Mutations at the interface of a minibinder with ALG13

A tryptophan one residue from the end of the target chain was the landmark of the binding site. It lay on a C-terminal helix bearing both aliphatic and charged side chains, and a second tryptophan marked another part of the site. The target was the UDP-N-acetylglucosamine transferase subunit ALG13 from Bacteroidales, and the binder was a helical protein of 92 residues.

Target sequence: MIFASLGTMNMAFTRMAKVLDEYASTINDRVIVQTGYTRYPYRYAKSFSFCTKNEMQEYIQRADFLILQGGWGAISEAMEQGKRIIVIPRHNKTEHIHDQFQLIRKLDSLECVLGVFDEKDLPQIMEKAKTFEFKQLKKGNAENLIRSKLNEWL

Starting binder sequence: MTLPELEARVLELGEIAETNGVSFNEVVEILREQIDKVQARLEREDLALAREHRRASARFLAFADSLDPSDPTAMRQLMAGFARAMVPFQKR

Computed backbone of the complex, before any changes:
């Protein structure tokens, strides 16, 4: 089972919804999508809008693969459970107040997630995820990530 | 970046710190390191702005010292204060 979450932010992420449903059409596994505020006419994936925190943790626990939008909350929960994490980051202005690409590129370089920076790459990144060794974000790497981002802006 | 944009980004760094065991005081030290880097950059680029940054940084560090690390909102307050202090001093 593949579990995907568009998050709970009140900004639509239709680009991810479309990519997920297209991917679901090409595989035999169940794809379940927590959609939040994003409306999309899913044809192949199963979807629901919101769930409790306990239900979210259960979906995360049961999933073989997670496809998440680029918010830290769900990513950190999935890392703590040792999950295979694929991330489709939001762009700024239309999908988020700020661009998620920079954070996700860093987590990808640290091998904590696999980032999908071009939607067409999702199938090959999912195939890569089958054998990829996902790492935890160590405290020292978290500190260096913070330093790196601050230095980039300031 | 505008203040809301910088604040949102800096607040997320605080969340990363909290979820990865980086303490309040360790974050303060990381912010001090960045303040020193910004001061050095501004001293090379614009002495008037360097003086403003030194004053703003001193006020921010005094604010940081006033926070109670055991308060569950302390990290959020620290990072919001840092964003407010530093928005005038961003790279172009």
């Amino acid at each position: 089972m593949i579990f995907a979450s568009l998050g709970t932010m009140n900004m639509a992420f239709t680009r991810m919804a479309k990519v997920l449903d297209e991917y679901a059409s090409t595989i035999n596994d169940r794809v379940i999508v927590q959609t939040g505020y994003t409306r999309y006419p899913y044809r192949y994936a199963k979807s629901f809008s919101f769930c409790t925190k306990n239900e979210m943790q259960e979906y995360i626990q049961r999933a073989d693969f997670l496809i998440l939008q680029g918010g830290w909350g769900a990513i950190s929960e999935a890392m703590e459970q040792g999950k295979r994490i694929i991330v489709i980051p939001r762009h700024n202005k239309t999908e988020h107040i700020h661009d998620q690409f920079q954070l996700i590129r860093k987590l990808d370089s640290l091998e904590c997630v696999l980032g999908v920076f071009d939607e067409k790459d999702l199938p090959q990144i999912m195939e890569k995820a089958k054998t990829f060794e996902f790492k935890q974000l160590k405290k020292g790497n978290a500190e260096n990530l913070i330093r790196s981002k601050l230095n980039e802006w300031l | 970046m505008t203040l809301p944009e910088l604040e949102a980004r800096v607040l997320e760094l605080g969340e990363i710190a909290e979820t990865n065991g980086v303490s309040f005081n360790e974050v303060v030290e990381i912010l001090r390191e960045q303040i020193d880097k910004v001061q050095a950059r501004l001293e090379r680029e614009d002495l008037a702005l360097a003086r403003e940054h030194r004053r703003a940084s001193a006020r921010f560090l005094a604010f940081a010292d006033s926070l109670d690390p055991s308060d569950p909102t302390a990290m959020r307050q620290l990072m919001a204060g840092f964003a407010r202090a530093m928005v005038p001093f961003q790279k172009r």

All structures and binding outcomes were computed, and none was tested by experiment. In the starting model, binder helix 1 reached from target Trp153 to target Trp72, while helix 2 ran along the target's terminal helix. Helix 4 and the binder's tail gathered around the last target residue, Leu154. A script chose the mutations, and each design was built on and compared with the best so far, called the reference.

Design 1. V38M changed a helix 2 valine that packed on target Leu154, and F89D changed a tail phenylalanine that only grazed it. The pair was evaluated for its effect on binding, and the prediction was neutral. Met38 kept the Leu154 contact and Asp89 made no steady one, suggesting some latitude at both positions. The starting binder remained the reference.

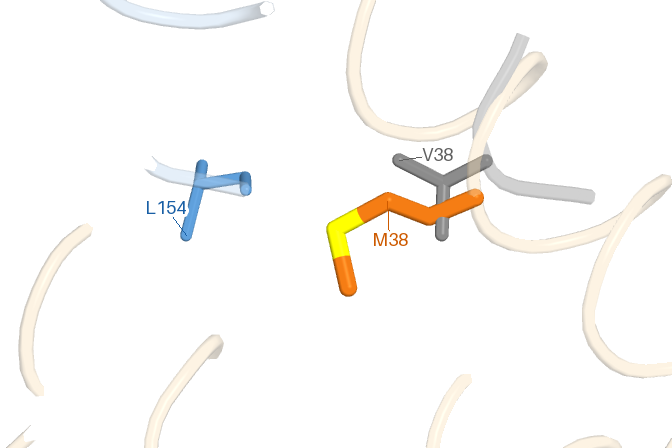
V38M beside target Leu154, with the old side chain in gray, the new one in orange and the target in blue. The close-ups each come from a single predicted structure, whose polar contacts are dashed; the text counts only contacts that most of the models share.

Design 2. L13I altered a helix 1 leucine lying against target Ile146, Lys149, Leu150 and Trp153, and V22I altered a loop valine touching target Glu143. Once both were introduced, the predicted interaction strengthened, and this design became the reference. Ile13 gave up Trp153, which binder Leu6 now touched, while Ile22 extended to target Lys139 and Ala142. Binder Arg9 also gained a salt bridge with target Glu152. Fuller packing by the loop was a plausible cause.

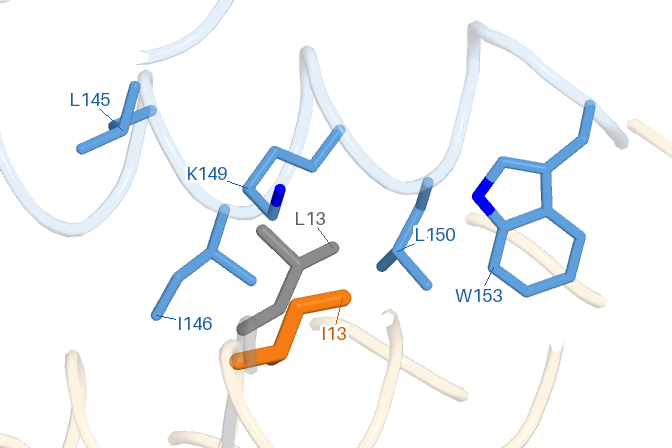
L13I among target Leu145, Ile146, Lys149, Leu150 and Trp153.

Design 3. In helix 2, L31M replaced a leucine resting on target Leu150, and E33N replaced a glutamate paired with target Arg147. Per the model, the mutations probably left recognition of the target intact, and the reference was kept. Neither new residue held a steady contact, and binder Ile30 lost Arg147. The salt bridge therefore appeared dispensable, as surface ion pairs often are.

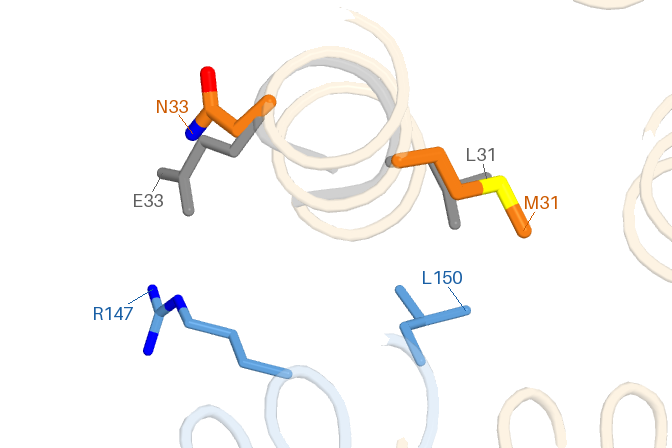
L31M and E33N near target Arg147 and Leu150.

Design 4. In helix 1, P4E replaced a proline that brushed target Ile97, and N20Y replaced an asparagine set against target Ala142. The pair was predicted to be strongly unfavorable for binding and was discarded. Glu4 had no steady partner. Tyr20 added target Trp72 and Leu137, but binder Thr19 lost target Ser76 and binder Glu5 lost Ile97. The large ring may have displaced its neighbors, although P4E could also have contributed.

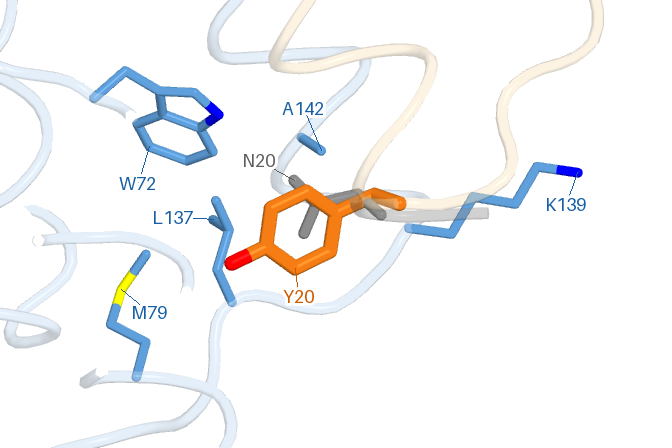
N20Y with target Trp72, Met79, Leu137, Lys139 and Ala142.

Design 5. N20Y, at the contact with target Ala142, was combined with E26Q, V38I and R41M in helix 2. Binder Glu26 had paired with target Lys139, Val38 had touched target Leu154, and Arg41 had hydrogen-bonded to that leucine's backbone. Predicted binding under these mutations was severely impaired, so the reference stood. Ile38 kept its contact, but the Lys139 salt bridge and the backbone bond disappeared. Tyr20 again reached target Trp72, to which binder Thr19 no longer bonded. Crowding, lost polar contacts or both could have been responsible.

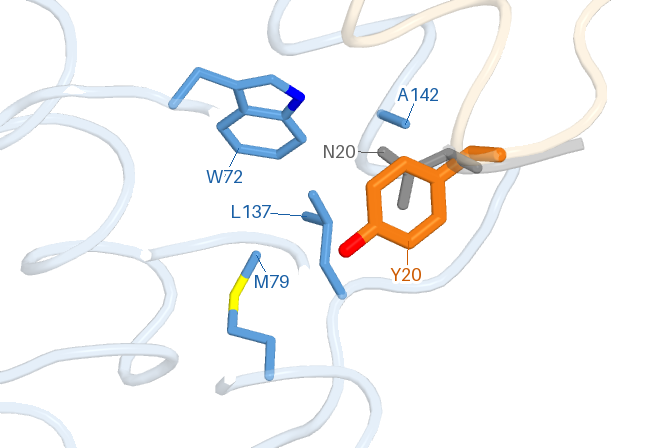
N20Y with target Trp72, Met79, Leu137 and Ala142.

Design 6. I22V restored the original valine in place of the loop isoleucine that covered target Lys139, Ala142 and Glu143. Against the reference, this variant lost on predicted affinity, and Ile22 was retained. Val22 still met Lys139 and Glu143 but fell short of Ala142. This single mutation isolated a benefit of isoleucine, whose extra carbon probably filled the space beside the small alanine.

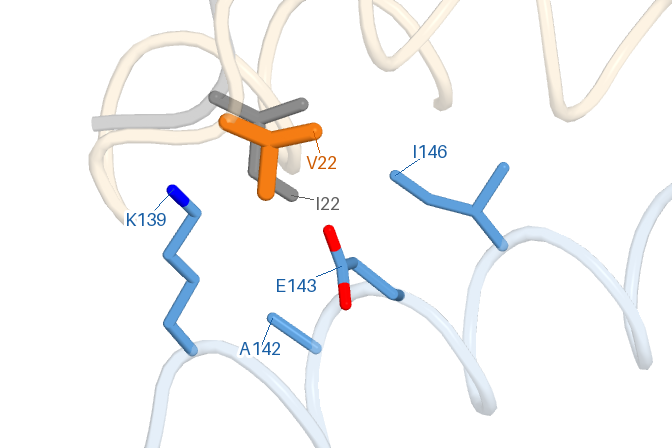
I22V facing target Lys139, Ala142, Glu143 and Ile146.

Design 7. K91S shortened a tail lysine that bonded to the backbones of target Asn151 and Trp153 and leaned on Trp153 and Leu154. The mutation was evaluated for its effect on binding, and the computed call was neutral, leaving the reference unchanged. Ser91 lost the Asn151 bond but kept the Leu154 contact and the backbone-to-backbone bond with Trp153. Such a bond needs no particular side chain, which may explain the tolerance.

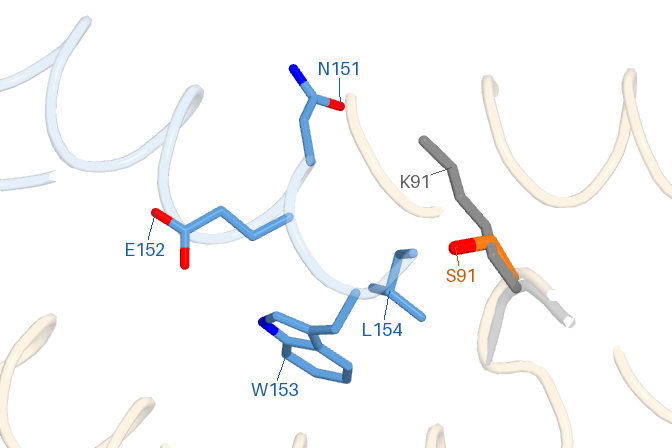
K91S alongside target Asn151, Glu152, Trp153 and Leu154.

Design 8. Q34K replaced a helix 2 glutamine in contact with target Leu150 and Leu154. Once it was introduced, the modelled interaction strengthened, and Lys34 joined Ile13 and Ile22 in the reference. The lysine kept both leucine contacts and added a hydrogen bond to target Asn151, while binder Met86 and Gln90 came to touch target Trp153. Lysine probably suited this spot because its hydrocarbon stem could lie on the leucines while its amine reached a polar partner.

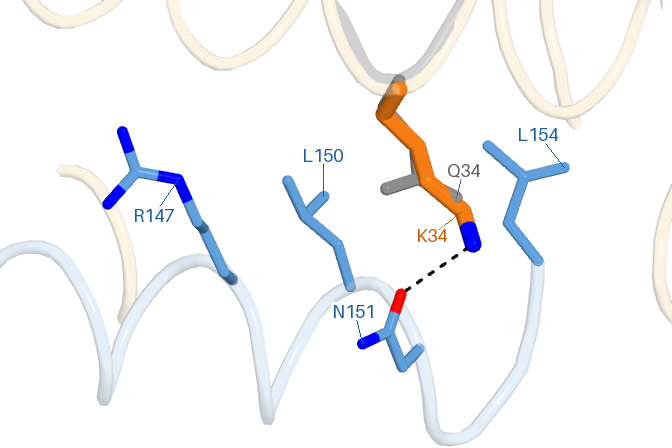
Q34K among target Arg147, Leu150, Asn151 and Leu154.

Design 9. P4E and N20Y were applied to the Lys34 reference, in which binder Pro4 had no steady contact and Asn20 touched target Ala142. The pair was computed to be highly unfavorable for binding and was dropped. Tyr20 spread onto target Trp72 and Leu137, while binder Thr19 lost both its bond to Trp72 and its contact with target Ser76. This recurring disturbance suggested that tyrosine was too bulky here, although N20Y was not tested alone.

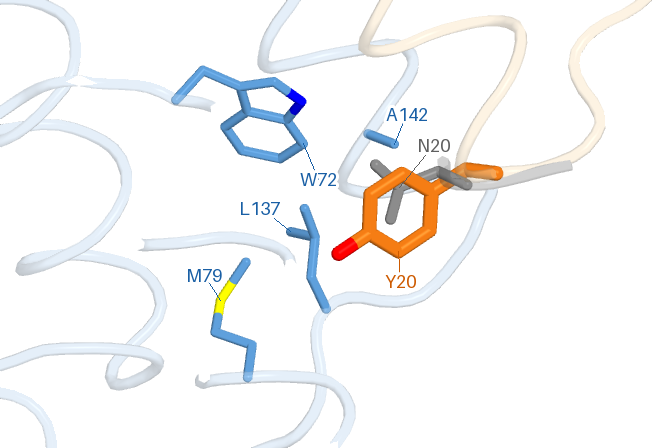
N20Y beside target Trp72, Met79, Leu137 and Ala142.

Design 10. E5M replaced a glutamate early in helix 1 that lay against target Ile97. Per the model, it probably left recognition unchanged, and it was not adopted. Met5 touched the same isoleucine and nothing more, so a hydrophobic side chain here apparently added little by itself.

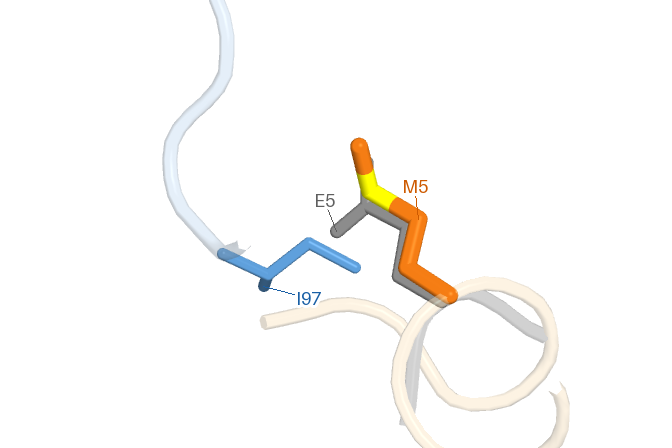
E5M next to target Ile97.

Design 11. L6F enlarged a helix 1 leucine on target Trp153, and R41V removed the helix 2 arginine bonded to the backbone of target Leu154. Binding under these mutations was predicted to be impaired, and the reference was kept. Phe6 touched both Trp153 and Leu154, but binder Phe82 and Met86 lost Trp153, and Val41 made no steady contact. Competition for space around the tryptophan and loss of the arginine were both plausible causes.

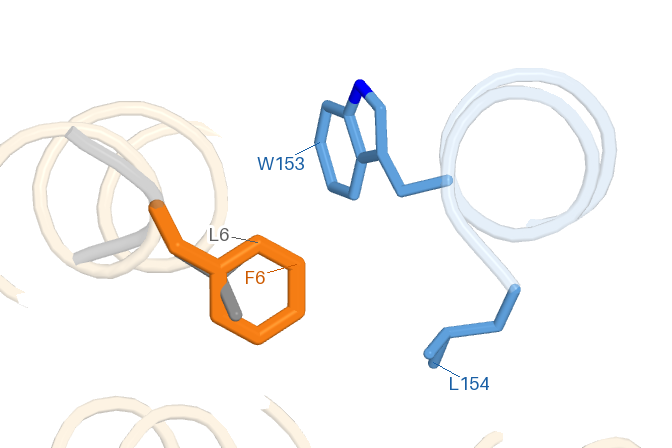
L6F against target Trp153 and Leu154.

Design 12. R9A removed the helix 1 arginine paired with target Glu152, and I30M replaced a helix 2 isoleucine on target Glu143 and Arg147. Against the reference, the variant tied on predicted affinity and was not carried forward. Ala9 touched target His98, and Met30 added target Ile146. Either the salt bridge was worth little or the new packing offset its loss.

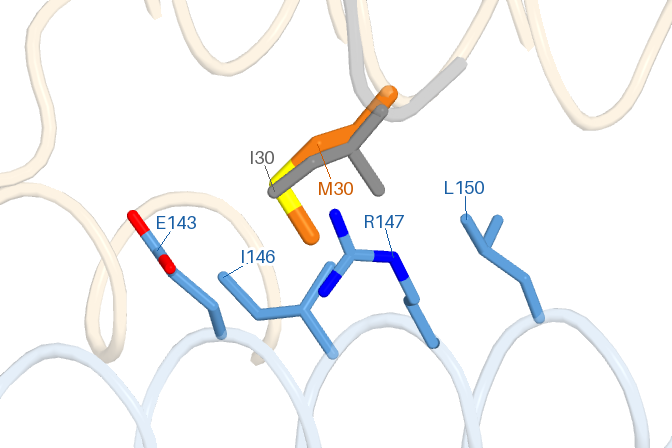
I30M among target Glu143, Ile146, Arg147 and Leu150.

Design 13. R9K and E33L changed the salt-bridge partners of target Glu152 and Arg147, respectively. They came with I22E, at the loop position over target Ala142, and R41K, at the bond to target Leu154. The set was evaluated for binding, and the prediction was strongly unfavorable, so none was kept. Lys9 still paired with Glu152 but sat near target Lys149, and Leu33 and Lys41 had no steady contacts. Glu22 lost Ala142 and brought a negative charge close to target Glu143. Repulsion and poorer packing probably contributed, but no single mutation could be blamed.

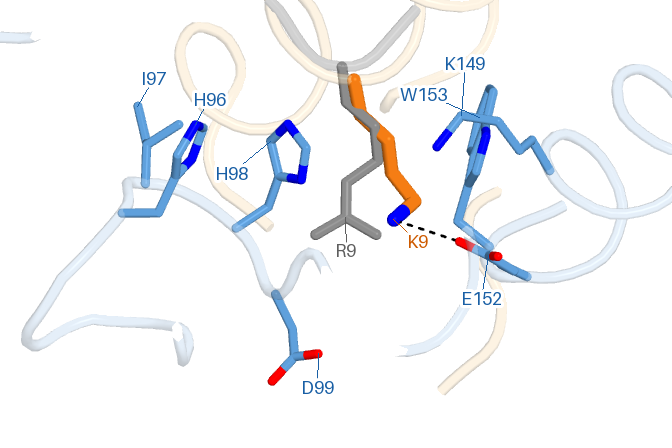
R9K with nearby target residues, including His98, Lys149, Glu152 and Trp153.

Design 14. V10K and E12Y in helix 1 were combined with R41F and K91R. Binder Val10 had touched target Trp153, Glu12 had engaged target Trp72 and Lys149, and Arg41 and Lys91 had bonded to the target's terminal backbone. Once all four were introduced, the predicted interaction weakened, and the reference stood. Arg91 reproduced the lysine's contacts, but Phe41 made no steady ones. Tyr12 packed on target Trp72 and His98 without the glutamate's hydrogen bond or salt bridge. Binder positions 1, 6 and 10 all lost Trp153, suggesting that a charge at position 10 disturbed this hydrophobic cluster.

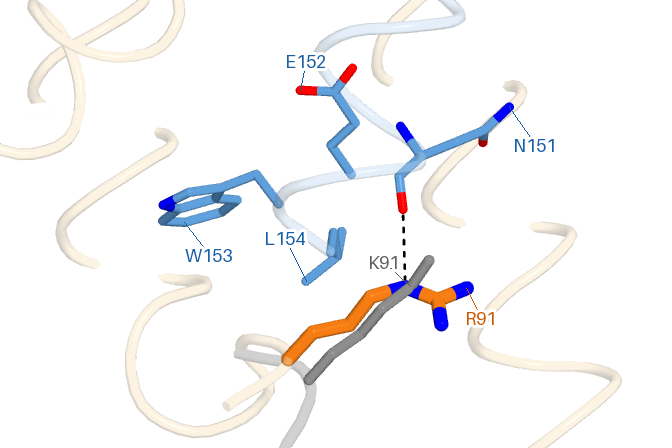
K91R alongside target Asn151, Glu152, Trp153 and Leu154.

Design 15. D65E lengthened a helix 3 aspartate that had no steady target contact. Per the model, recognition of the target was probably unaffected, and the reference was retained. Glu65 likewise lay away from the interface, where a change that conserved charge would be expected to matter little.

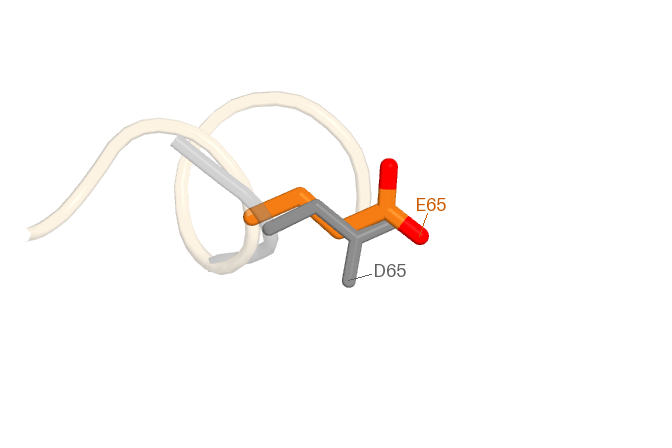
D65E, with no target residue near enough to be drawn.

Design 16. T19S removed a methyl group from the helix 1 threonine that bonded to target Trp72 and touched target Ser76. The mutation was predicted to be neutral for binding and was not adopted. Ser19 packed on Trp72 instead of Ser76 and kept the hydrogen bond, suggesting that the hydroxyl was the useful feature.

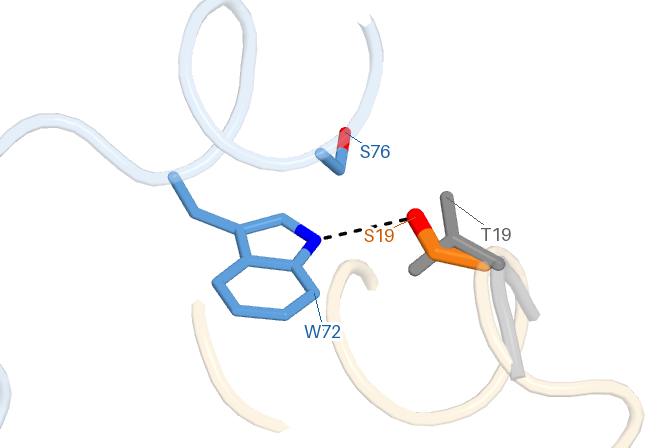
T19S beside target Trp72 and Ser76.

Design 17. K37I replaced a helix 2 lysine that lacked any lasting contact with the target. Predicted binding under this mutation was preserved, and the reference did not change. Ile37 also found no partner, so its hydrophobic surface presumably went unused at the interface.

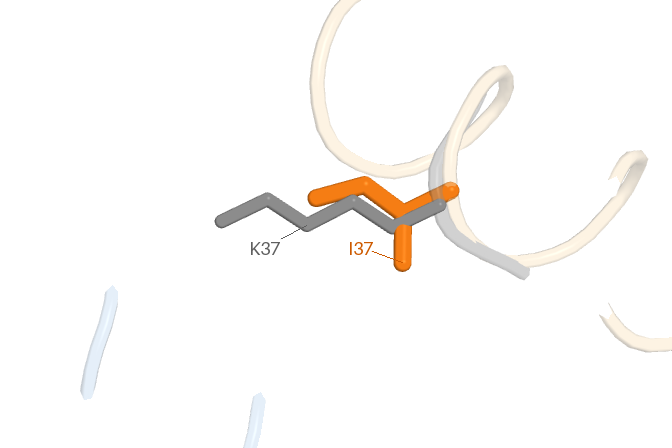
K37I, with no target residue within drawing range.

Design 18. E5M, R9G, V10M and N20S all fell in helix 1, where the old residues had met target Ile97, Glu152, Trp153 and Ala142, respectively. Against the reference, this variant won on predicted affinity and replaced it. Met5 kept Ile97 and bonded through its backbone to target His98, while Met10 spanned target Leu150 and Trp153. Gly9 and Ser20 made only glancing contact, but binder Met1 gained His98 and binder Ile13 gained Trp153. Smaller residues at 9 and 20 may have let the helix settle while Met10 filled more space. The contributions were not separated, although E5M alone had been neutral.

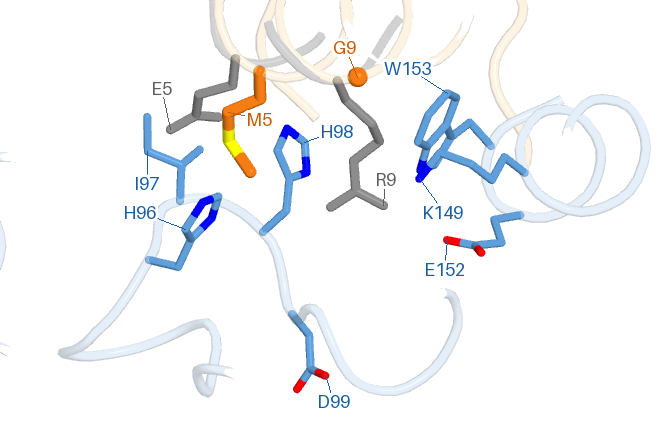
R9G and E5M with nearby target residues, including Ile97, His98, Glu152 and Trp153.

Design 18 was the best overall. It carried E5M, R9G, V10M, L13I, N20S, V22I and Q34K, its predicted binding was far better than that of the starting binder, and its interface was modelled with confidence.

Final binder sequence: MTLPMLEAGMLEIGEIAETSGISFNEVVEILREKIDKVQARLEREDLALAREHRRASARFLAFADSLDPSDPTAMRQLMAGFARAMVPFQKR

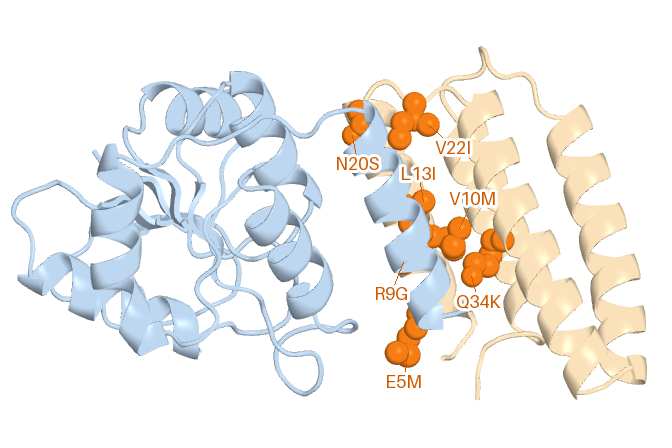
The final complex, with the target in pale blue, the binder in pale orange and the side chains that differ from the start as orange spheres.

Taken together, the predictions favored a binder that covered the target's terminal helix with hydrophobic side chains. Binder Met1, Leu6, Met10 and Ile13 surrounded target Trp153, and binder Ile16 linked target Trp72 with Leu145 and Ile146. Binder Val38, Phe82 and Met86 enclosed target Leu154. The clearest individual preferences were isoleucine over valine at binder position 22, reaching target Ala142, and lysine over glutamine at 34, combining packing with a bond to target Asn151. The best design also kept a hydroxyl at 19 for target Trp72, acids at 12 and 26 for target Lys149 and Lys139, and a backbone bond from position 91. The salt bridges from binder positions 9 and 33 appeared expendable.

The predictions disfavored designs with tyrosine at binder position 20, glutamate at 22 or lysine at 10, although each was seen only alongside other mutations. Every design that replaced binder Arg41 also fared worse, but that change was never isolated, and the arginine's bond was not among the final contacts. On this evidence, the favored choices were a small residue at 20, uncharged hydrophobic residues at 10 and 22 and, more tentatively, arginine at 41.